Tuning a minibinder against an archaeal HEPN domain-containing protein

The starting design is a 93-residue helical minibinder that lays its first two helices, and the loop between them, against a HEPN domain-containing protein from Archaea.

Target sequence: MRKEVEQWWKQAKKDLDTARHCKSSEDYYACAFFCHQAVEKSLKALYIEKRRASPGATHSLIYLATEVEMPEGFFSFLRQMTPVFVTTRYPDAAYGVPYELYDETIAGEILEKSSEVIEWVASQIEKSQSG

Starting binder: SEGLSEKEREEEEILETHIAMAEDLAEFYAKGDLTPEQLAQLINQGLRRLDDNLSLIERFYEALLRIFPGSEEAQKAVESVFKEVYAEALANQ

Folding the sequences together gives this model.
Amino acid sequence: MRKEVEQWWKQAKKDLDTARHCKSSEDYYACAFFCHQAVEKSLKALYIEKRRASPGATHSLIYLATEVEMPEGFFSFLRQMTPVFVTTRYPDAAYGVPYELYDETIAGEILEKSSEVIEWVASQIEKSQSG
Amino acid sequence: SEGLSEKEREEEEILETHIAMAEDLAEFYAKGDLTPEQLAQLINQGLRRLDDNLSLIERFYEALLRIFPGSEEAQKAVESVFKEVYAEALANQ
Repeated sequence: MRKEVEQWWKQAKKDLDTARHCKSSEDYYACAFFCHQAVEKSLKALYIEKRRASPGATHSLIYLATEVEMPEGFFSFLRQMTPVFVTTRYPDAAYGVPYELYDETIAGEILEKSSEVIEWVASQIEKSQSG
Repeated sequence: SEGLSEKEREEEEILETHIAMAEDLAEFYAKGDLTPEQLAQLINQGLRRLDDNLSLIERFYEALLRIFPGSEEAQKAVESVFKEVYAEALANQ
């Protein structure tokens, strides 16, 4: 695995693990935040692996997913994560108090689907490394 | 900056954060991460966080027009939300 891909990929997996700990601690807002981070970093890792280029500073999951030819079945979930980015990154500009937007059910669904994204990315990276 | 009161400095920081959010929203909209309805909802939330401050509402709207120049649909959504929020802010003076 190339060094830059490995760095993004390791950090993506760490962020997903952090999200699991946050959910277990009933920090559902933090769970959602780290799920978004994990998904974004995993797609950036795969982008670099497949495109041999920097993805830039984008936070668009749809752009990254399109560029890595991710199955269309994931795209509904990725769009649902856009409000997660906005509410967790810009609390002063977002309506309400972000931690009140998340409960166990919402965080659990986000975590499950984020894990599915990470698993798909892992399979793609493994295919590329194997030839 | 030097010469600004604490209130003026706080208002500039609020505007900077709103503009940064709007720049991300523009990328999300252009790249398909947001529908026009989601965009309108997020802009509405942002405008309402300005707490009826007419100057900040006007300045944020001016920035939005520069940020969303190429989409008639996005510009109409932003304009519609601005008109509603501005009218309510005026009524609350």

Residues named below are the binder's unless marked as the target's. On the first helix, Met21 rests against target Val86, Tyr90 and Ala93, and Phe28 covers target His59, Ser60, Thr82 and Phe85. Asp24 hydrogen-bonds to target Tyr90, and Glu27 to target Thr58. In the loop, Asp33 bonds to target Ser60 and the backbone of target Leu61 and Ile62. The second helix contributes Leu42, Gln45 and Arg49.

All structures and binding effects here are computed, and none has been tested experimentally.

Problem: Will the target be bound less tightly after mutating arginine 49 to tyrosine?

Solution: No, about equally tightly, by prediction. Arg49 hydrogen-bonds to the backbone of target Asp92 and touches target Ala93 and Ala94. Tyrosine simply leans on target Asp92, while His18 gains a hydrogen bond to that residue, perhaps compensating. The starting design remains the running best.

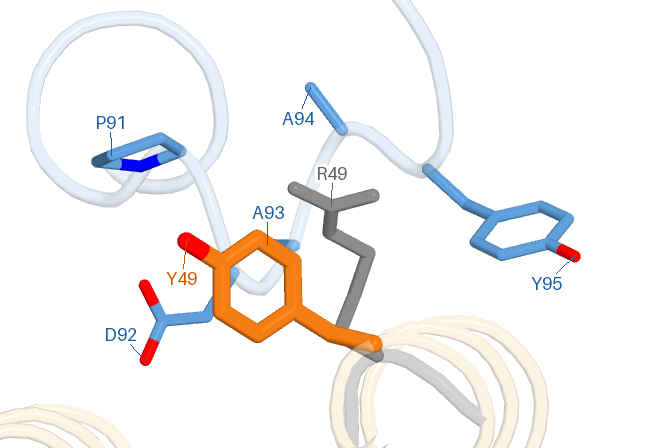
Arginine 49 to tyrosine, with the old side chain gray, the new one orange, and target Pro91 through Tyr95 blue. Only one of the repeated predictions is pictured each time, with dashes for its possible hydrogen bonds; the text follows the consensus of the predictions, so the two can differ.

Problem: Would the lysine 31 to asparagine mutant be preferred over the running best?

Solution: Yes, it is predicted to bind better. At the end of the first helix, asparagine keeps lysine's contacts with target Ser60 and Tyr63 and adds a hydrogen bond to that serine. A short amide probably suits the small polar partner better than a long, flexible lysine. Phe28 also gains contact with target Val86. Asn31 is carried forward.

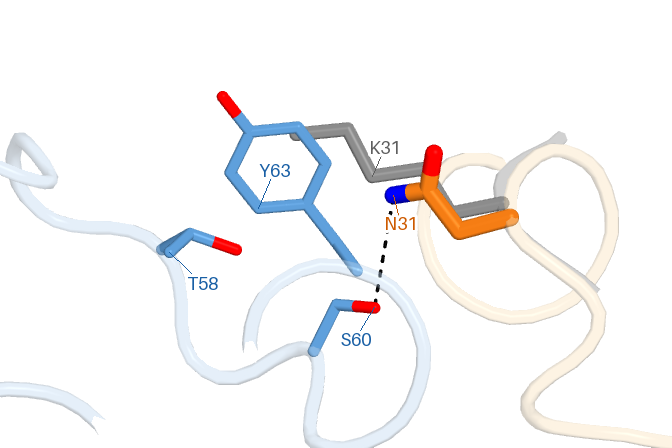
Lysine 31 to asparagine, beside target Thr58, Ser60 and Tyr63.

Problem: Suppose you are deciding whether to order the methionine 21 to phenylalanine mutant. Should you expect better or worse binding?

Solution: Worse; predicted binding drops. The ring meets the same target residues as methionine, namely Val86, Tyr90, Ala93 and Ala94. However, Asn31 loses its bond to target Ser60 and Leu42 leaves target Val86, suggesting that the rigid ring shifts the fit in this setting. Met21 stays.

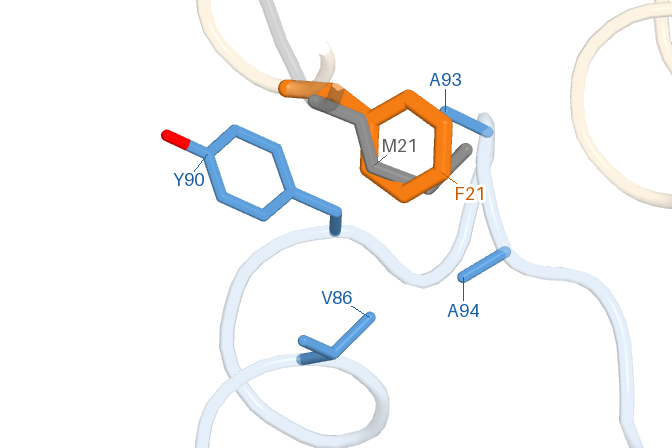
Methionine 21 to phenylalanine, among target Val86, Tyr90, Ala93 and Ala94.

Problem: Does leucine 42 to phenylalanine make the binder hold the target better?

Solution: Yes, modelled binding goes up. Leucine touches only target Val86, whereas phenylalanine also reaches target Pro83, a helical turn away. The larger side chain plausibly buries more of this nonpolar patch. Phe42 joins Asn31 in the running best.

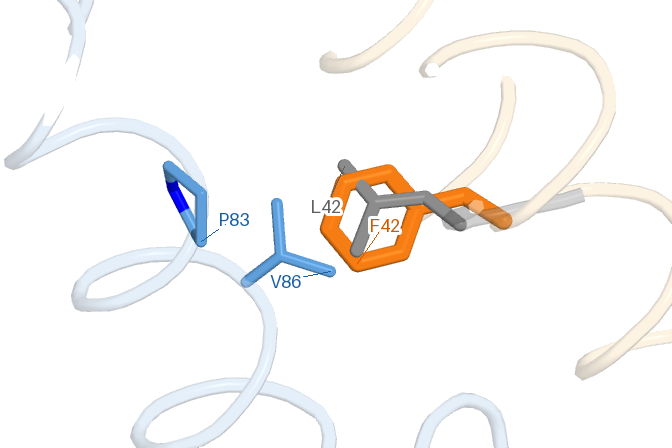
Leucine 42 to phenylalanine, with target Pro83 and Val86.

Problem: Will the grip loosen after mutating arginine 49 to proline?

Solution: Yes, it is predicted to loosen. Proline only grazes target Asp92, without the backbone bond, and Met21 and Phe28 both leave target Val86. Tyrosine gives up the same bond harmlessly, so the likelier cause is proline distorting the second helix. Arg49 stays.

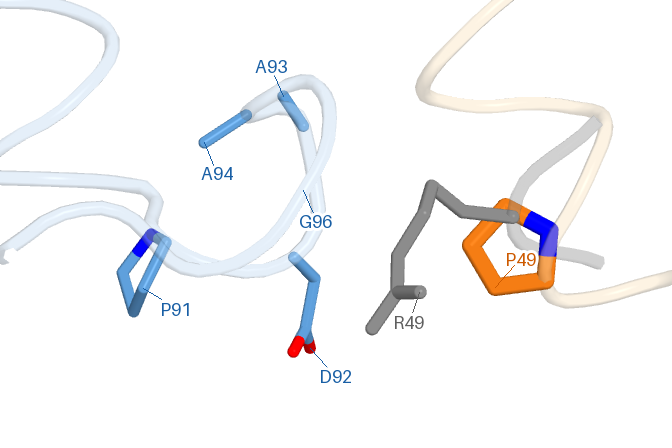
Arginine 49 to proline, near target Asp92, Ala93 and Ala94.

Problem: Would the aspartate 24 to isoleucine mutant be preferred for engaging the target?

Solution: No, the running best is predicted to bind far better. Isoleucine still lies against target Phe85 and Tyr90 but cannot hydrogen-bond to the tyrosine, and the bond from Ala20's backbone to that tyrosine goes too. The target's hydroxyl apparently needs a polar partner, so Asp24 stays.

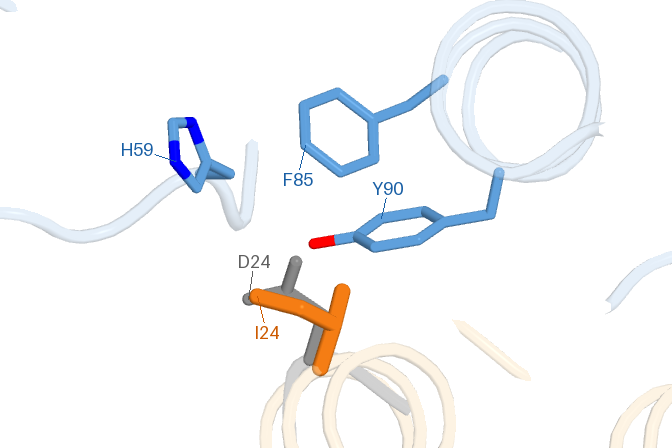
Aspartate 24 to isoleucine, with target His59, Phe85 and Tyr90.

Problem: If you order the leucine 34 to valine mutant, should it bind better or worse?

Solution: Neither; the prediction is about the same. Both loop side chains touch target Thr82, so the smaller one seems sufficient, although Phe28 loses contact with target Val86. Leu34 is kept.

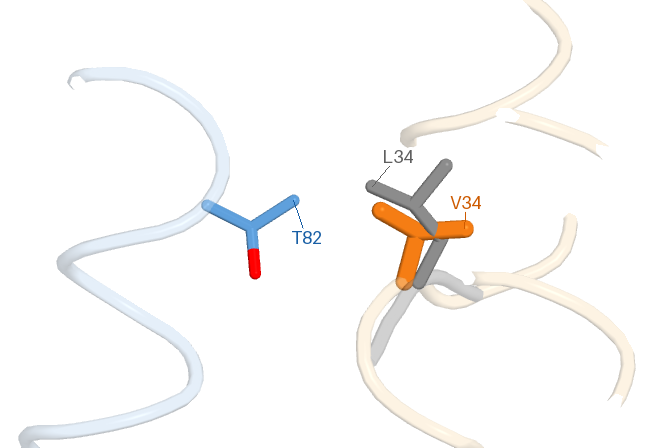
Leucine 34 to valine, beside target Thr82.

Problem: Does alanine 20 to serine improve binding?

Solution: No, computed binding stays about the same. Either first-helix residue rests on target Tyr90 and bonds to it through the backbone, and serine's hydroxyl finds no new target partner. Ala20 remains.

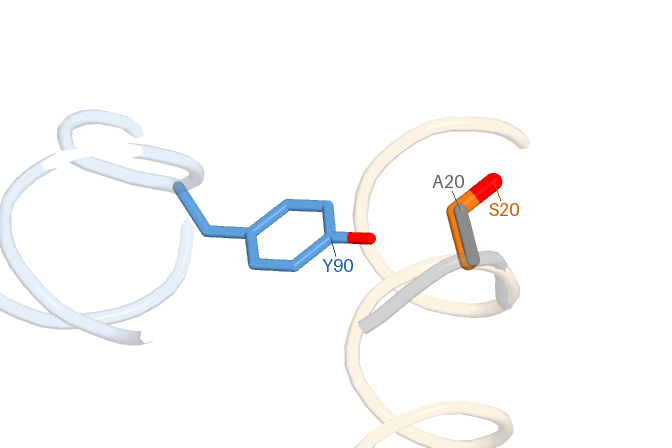
Alanine 20 to serine, beside target Tyr90.

Problem: Will the target be held less tightly after methionine 21 to isoleucine together with phenylalanine 42 to isoleucine?

Solution: Yes, far less tightly in the model. Both positions leave target Val86 and touch target Tyr95 instead. Position 42 also loses target Pro83, and Ala20 parts from target Tyr90. The shorter, branched side chains may fail to cover the nonpolar patch, though the blame cannot be divided. Neither is kept.

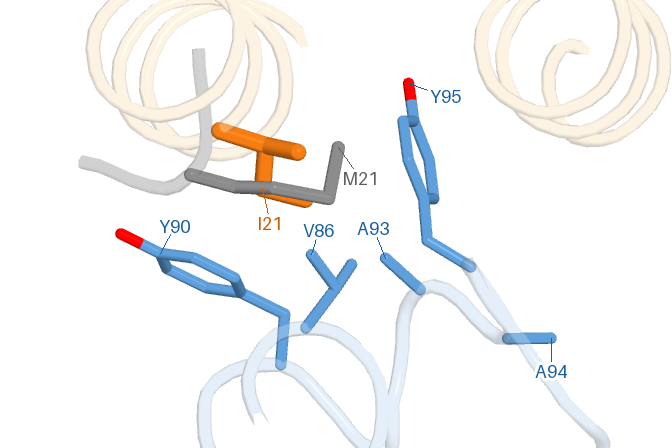
Methionine 21 to isoleucine, with target Val86, Tyr90 and Tyr95.

Problem: Would glutamine 45 to valine, paired with glycine 46 to asparagine, be preferred over the running best?

Solution: No, the running best has better predicted binding and stands. On the second helix, position 45 trades target Ala94 and Tyr95 for target Ala93. Gly46 just brushes that alanine, while Asn46 makes no lasting target contact. Met21 also leaves target Val86. Lost reach at 45 or added bulk at 46 could be responsible.

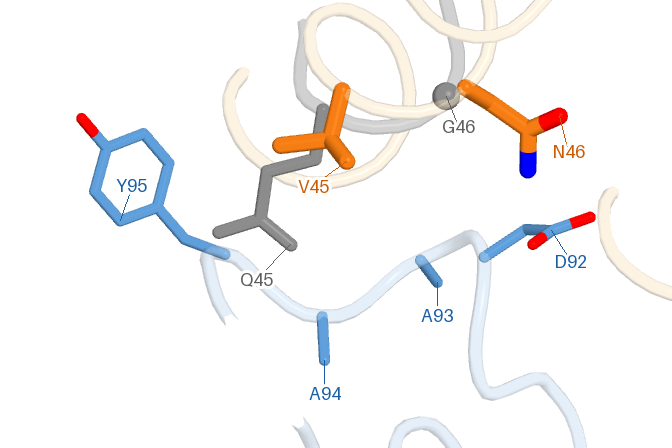
Glutamine 45 to valine and glycine 46 to asparagine, near target Asp92 through Tyr95.

Problem: You are considering the glutamate 27 to arginine mutant. Is it likely to bind better or worse?

Solution: Worse; modelled binding falls. Glutamate hydrogen-bonds to target Thr58 and touches target Ser60, while arginine settles on nothing. The threonine hydroxyl may favor an acceptor at this distance, which arginine's side chain cannot supply. Glu27 stays.

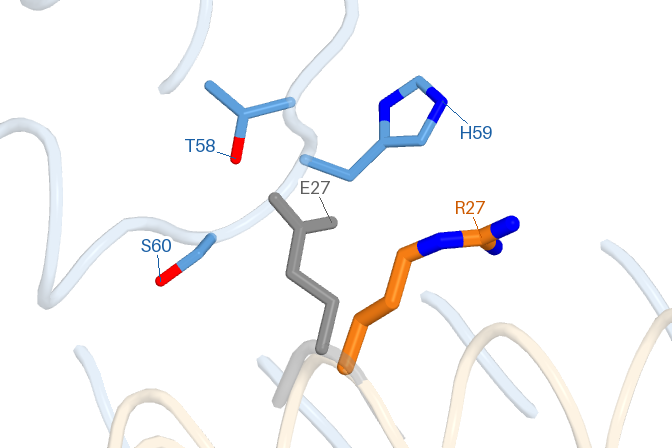
Glutamate 27 to arginine, with target Thr58, His59 and Ser60.

Problem: Does aspartate 24 to proline strengthen binding?

Solution: No, predicted binding is far worse. Proline loses target Phe85 and only skims target Tyr90. As with isoleucine, the hydrogen bond is gone, and proline may also bend the first helix. Asp24 is retained.

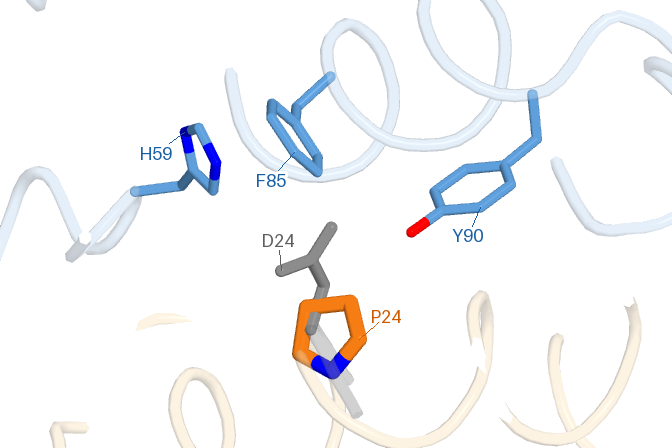
Aspartate 24 to proline, with target His59, Phe85 and Tyr90.

Problem: Will the target be bound less tightly after methionine 21 to phenylalanine plus leucine 39 to alanine?

Solution: No, more tightly, by prediction. Phe21 keeps methionine's contacts with target Val86, Tyr90 and Ala93 and adds target Ala94. Position 39, on the second helix, has no lasting target contact either way. Nearby, Leu25 now reaches target Val86, Leu34 target Pro83, and Phe42 target Thr87, though some contacts lapse, including Asn31's with target Tyr63.

Phe21 alone lowers predicted binding in the earlier design with Leu42. The smaller Ala39 may make room for the ring, or Phe42 may change its fit; no mutant separates these explanations. Both mutations are carried forward.

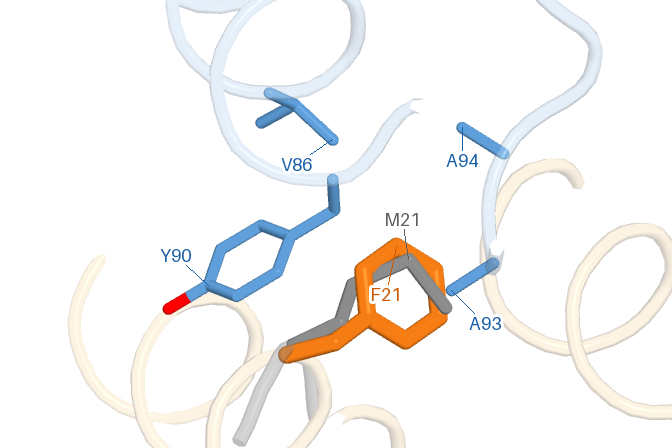
Methionine 21 to phenylalanine, with target Val86, Tyr90, Ala93 and Ala94.

Problem: Would the glycine 70 to alanine mutant be preferred over the running best?

Solution: No; neither is predicted to bind better. This loop position lies away from the target with or without the methyl group. Gly70 stays.

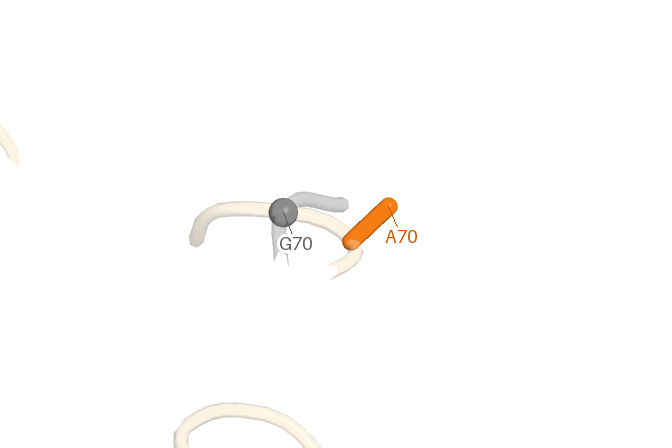
Glycine 70 to alanine, with no target residue close enough to draw.

Problem: If you order valine 78 to isoleucine with leucine 90 to lysine, should you expect better or worse binding?

Solution: Neither; computed binding is about the same. Both positions lie on the fourth helix, and neither engages the target before or after. The running best is unchanged.

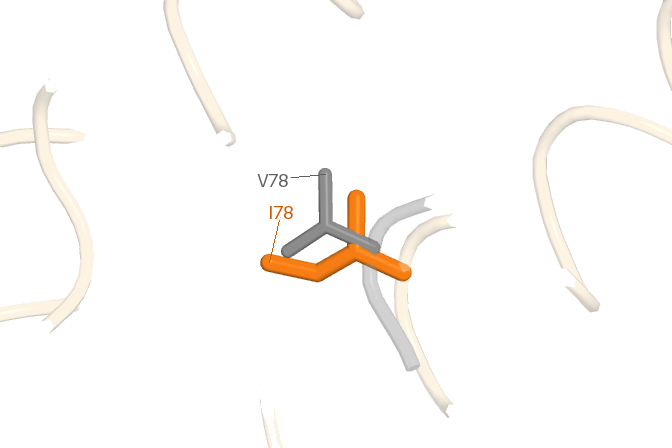
Valine 78 to isoleucine, with no target residue near enough to show.

Problem: Does phenylalanine 21 to tyrosine, combined with glutamate 27 to asparagine, improve binding?

Solution: No, the mutant is predicted to bind worse. Tyr21 keeps the ring's contacts, and Asn27 still bonds to target Thr58 but no longer reaches target Ser60. Asn31 loses its bond to that serine, Leu34 leaves target Pro83, and Phe42 leaves target Thr87, while some earlier contacts return. Either the added hydroxyl or the shorter, neutral amide could shift the fit. Neither is adopted.

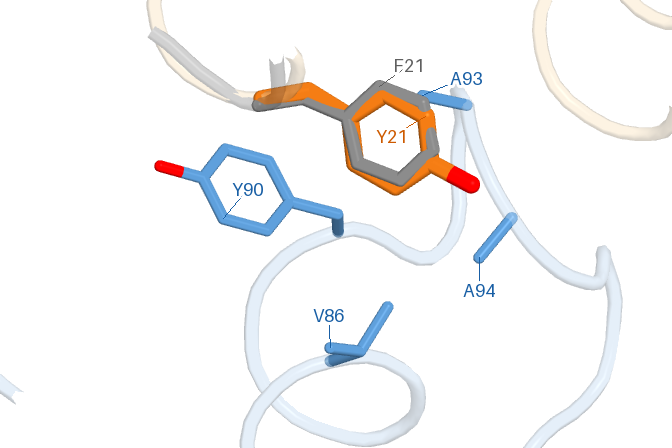
Phenylalanine 21 to tyrosine, among target Val86, Tyr90, Ala93 and Ala94.

Problem: Will binding weaken after threonine 35 to serine?

Solution: No, it is expected to stay about level. Neither of these similar side chains holds the target from this loop position. Thr35 remains.

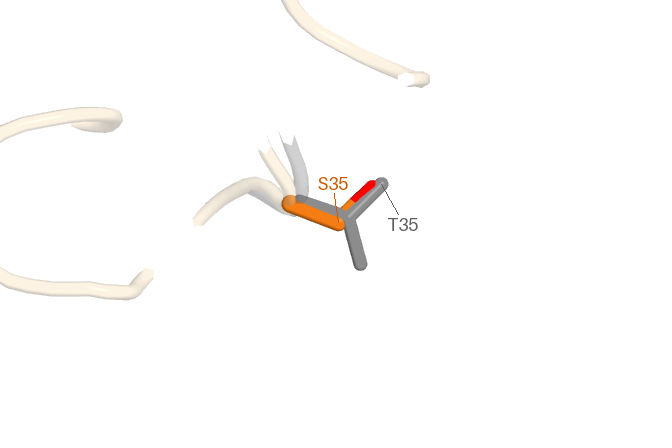
Threonine 35 to serine, with no target residue close enough to draw.

Problem: Would the proline 36 to leucine mutant be the better choice for engaging the target?

Solution: No; the two are predicted to bind similarly. Neither residue, at the start of the second helix, has a lasting target contact. Gly32 loses a backbone hydrogen bond to target Arg79 at no evident cost. Pro36 stays.

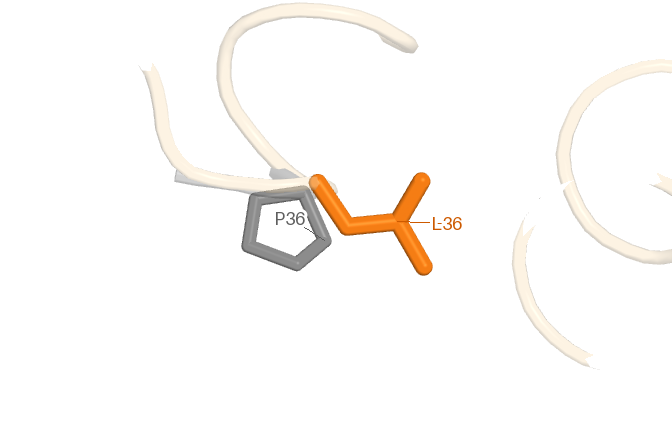
Proline 36 to leucine, with no target residue near enough to show.

Problem: You are weighing glutamate 27 to glutamine together with leucine 34 to tyrosine. Should this mutant bind better or worse?

Solution: Worse; predicted binding drops sharply. Gln27 loses the bond to target Thr58 and only brushes it and target His59. Tyr34 keeps target Thr82 and Pro83 and extends to target Val86, which Leu25 now leaves. Asn31's bond to target Ser60 and Phe42's contact with target Thr87 also go, despite new hydrogen bonds from Asp33 and Arg49. The missing carboxylate, crowding by tyrosine, or both could be the cause. Neither mutation is kept.

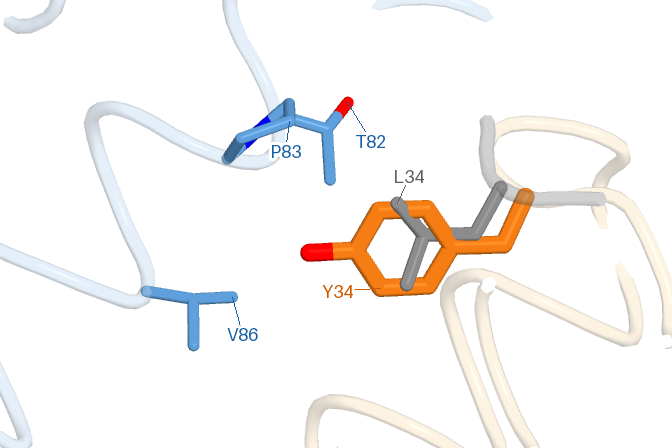
Leucine 34 to tyrosine, with target Thr82, Pro83 and Val86.

The best design overall carries methionine 21 to phenylalanine, lysine 31 to asparagine, leucine 39 to alanine and leucine 42 to phenylalanine. It is predicted to bind far better than the start, with a confidently modelled interface.

Final binder: SEGLSEKEREEEEILETHIAFAEDLAEFYANGDLTPEQAAQFINQGLRRLDDNLSLIERFYEALLRIFPGSEEAQKAVESVFKEVYAEALANQ

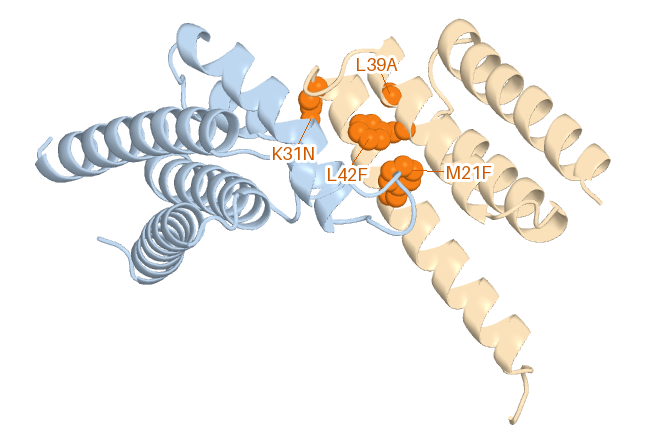
The final complex, with the target pale blue, the binder pale orange, and side chains that differ from the start as orange spheres.

The predictions favor a binder that covers the target's nonpolar surface from Pro83 and Val86 to Tyr90 and Ala93. Phenylalanine suits binder position 42, and suits 21 when Ala39 and Phe42 accompany it. Leu25, Phe28 and an aliphatic residue at 34 complete that cover. Around it, the models favor well-placed polar groups: Asp24 for target Tyr90, Glu27 for target Thr58, and Asn31 for target Ser60. Asp33 also bonds to that serine, though neither it nor Phe28 is tested by mutation.

The predictions disfavor removing the hydrogen bond at 24, putting proline at 24 or 49, placing isoleucine at both 21 and 42, and pairing Val45 with Asn46. Every mutant lacking Glu27 also fares worse, though only arginine is tried alone. Mutants confined to positions without target contacts leave predicted binding about where it is.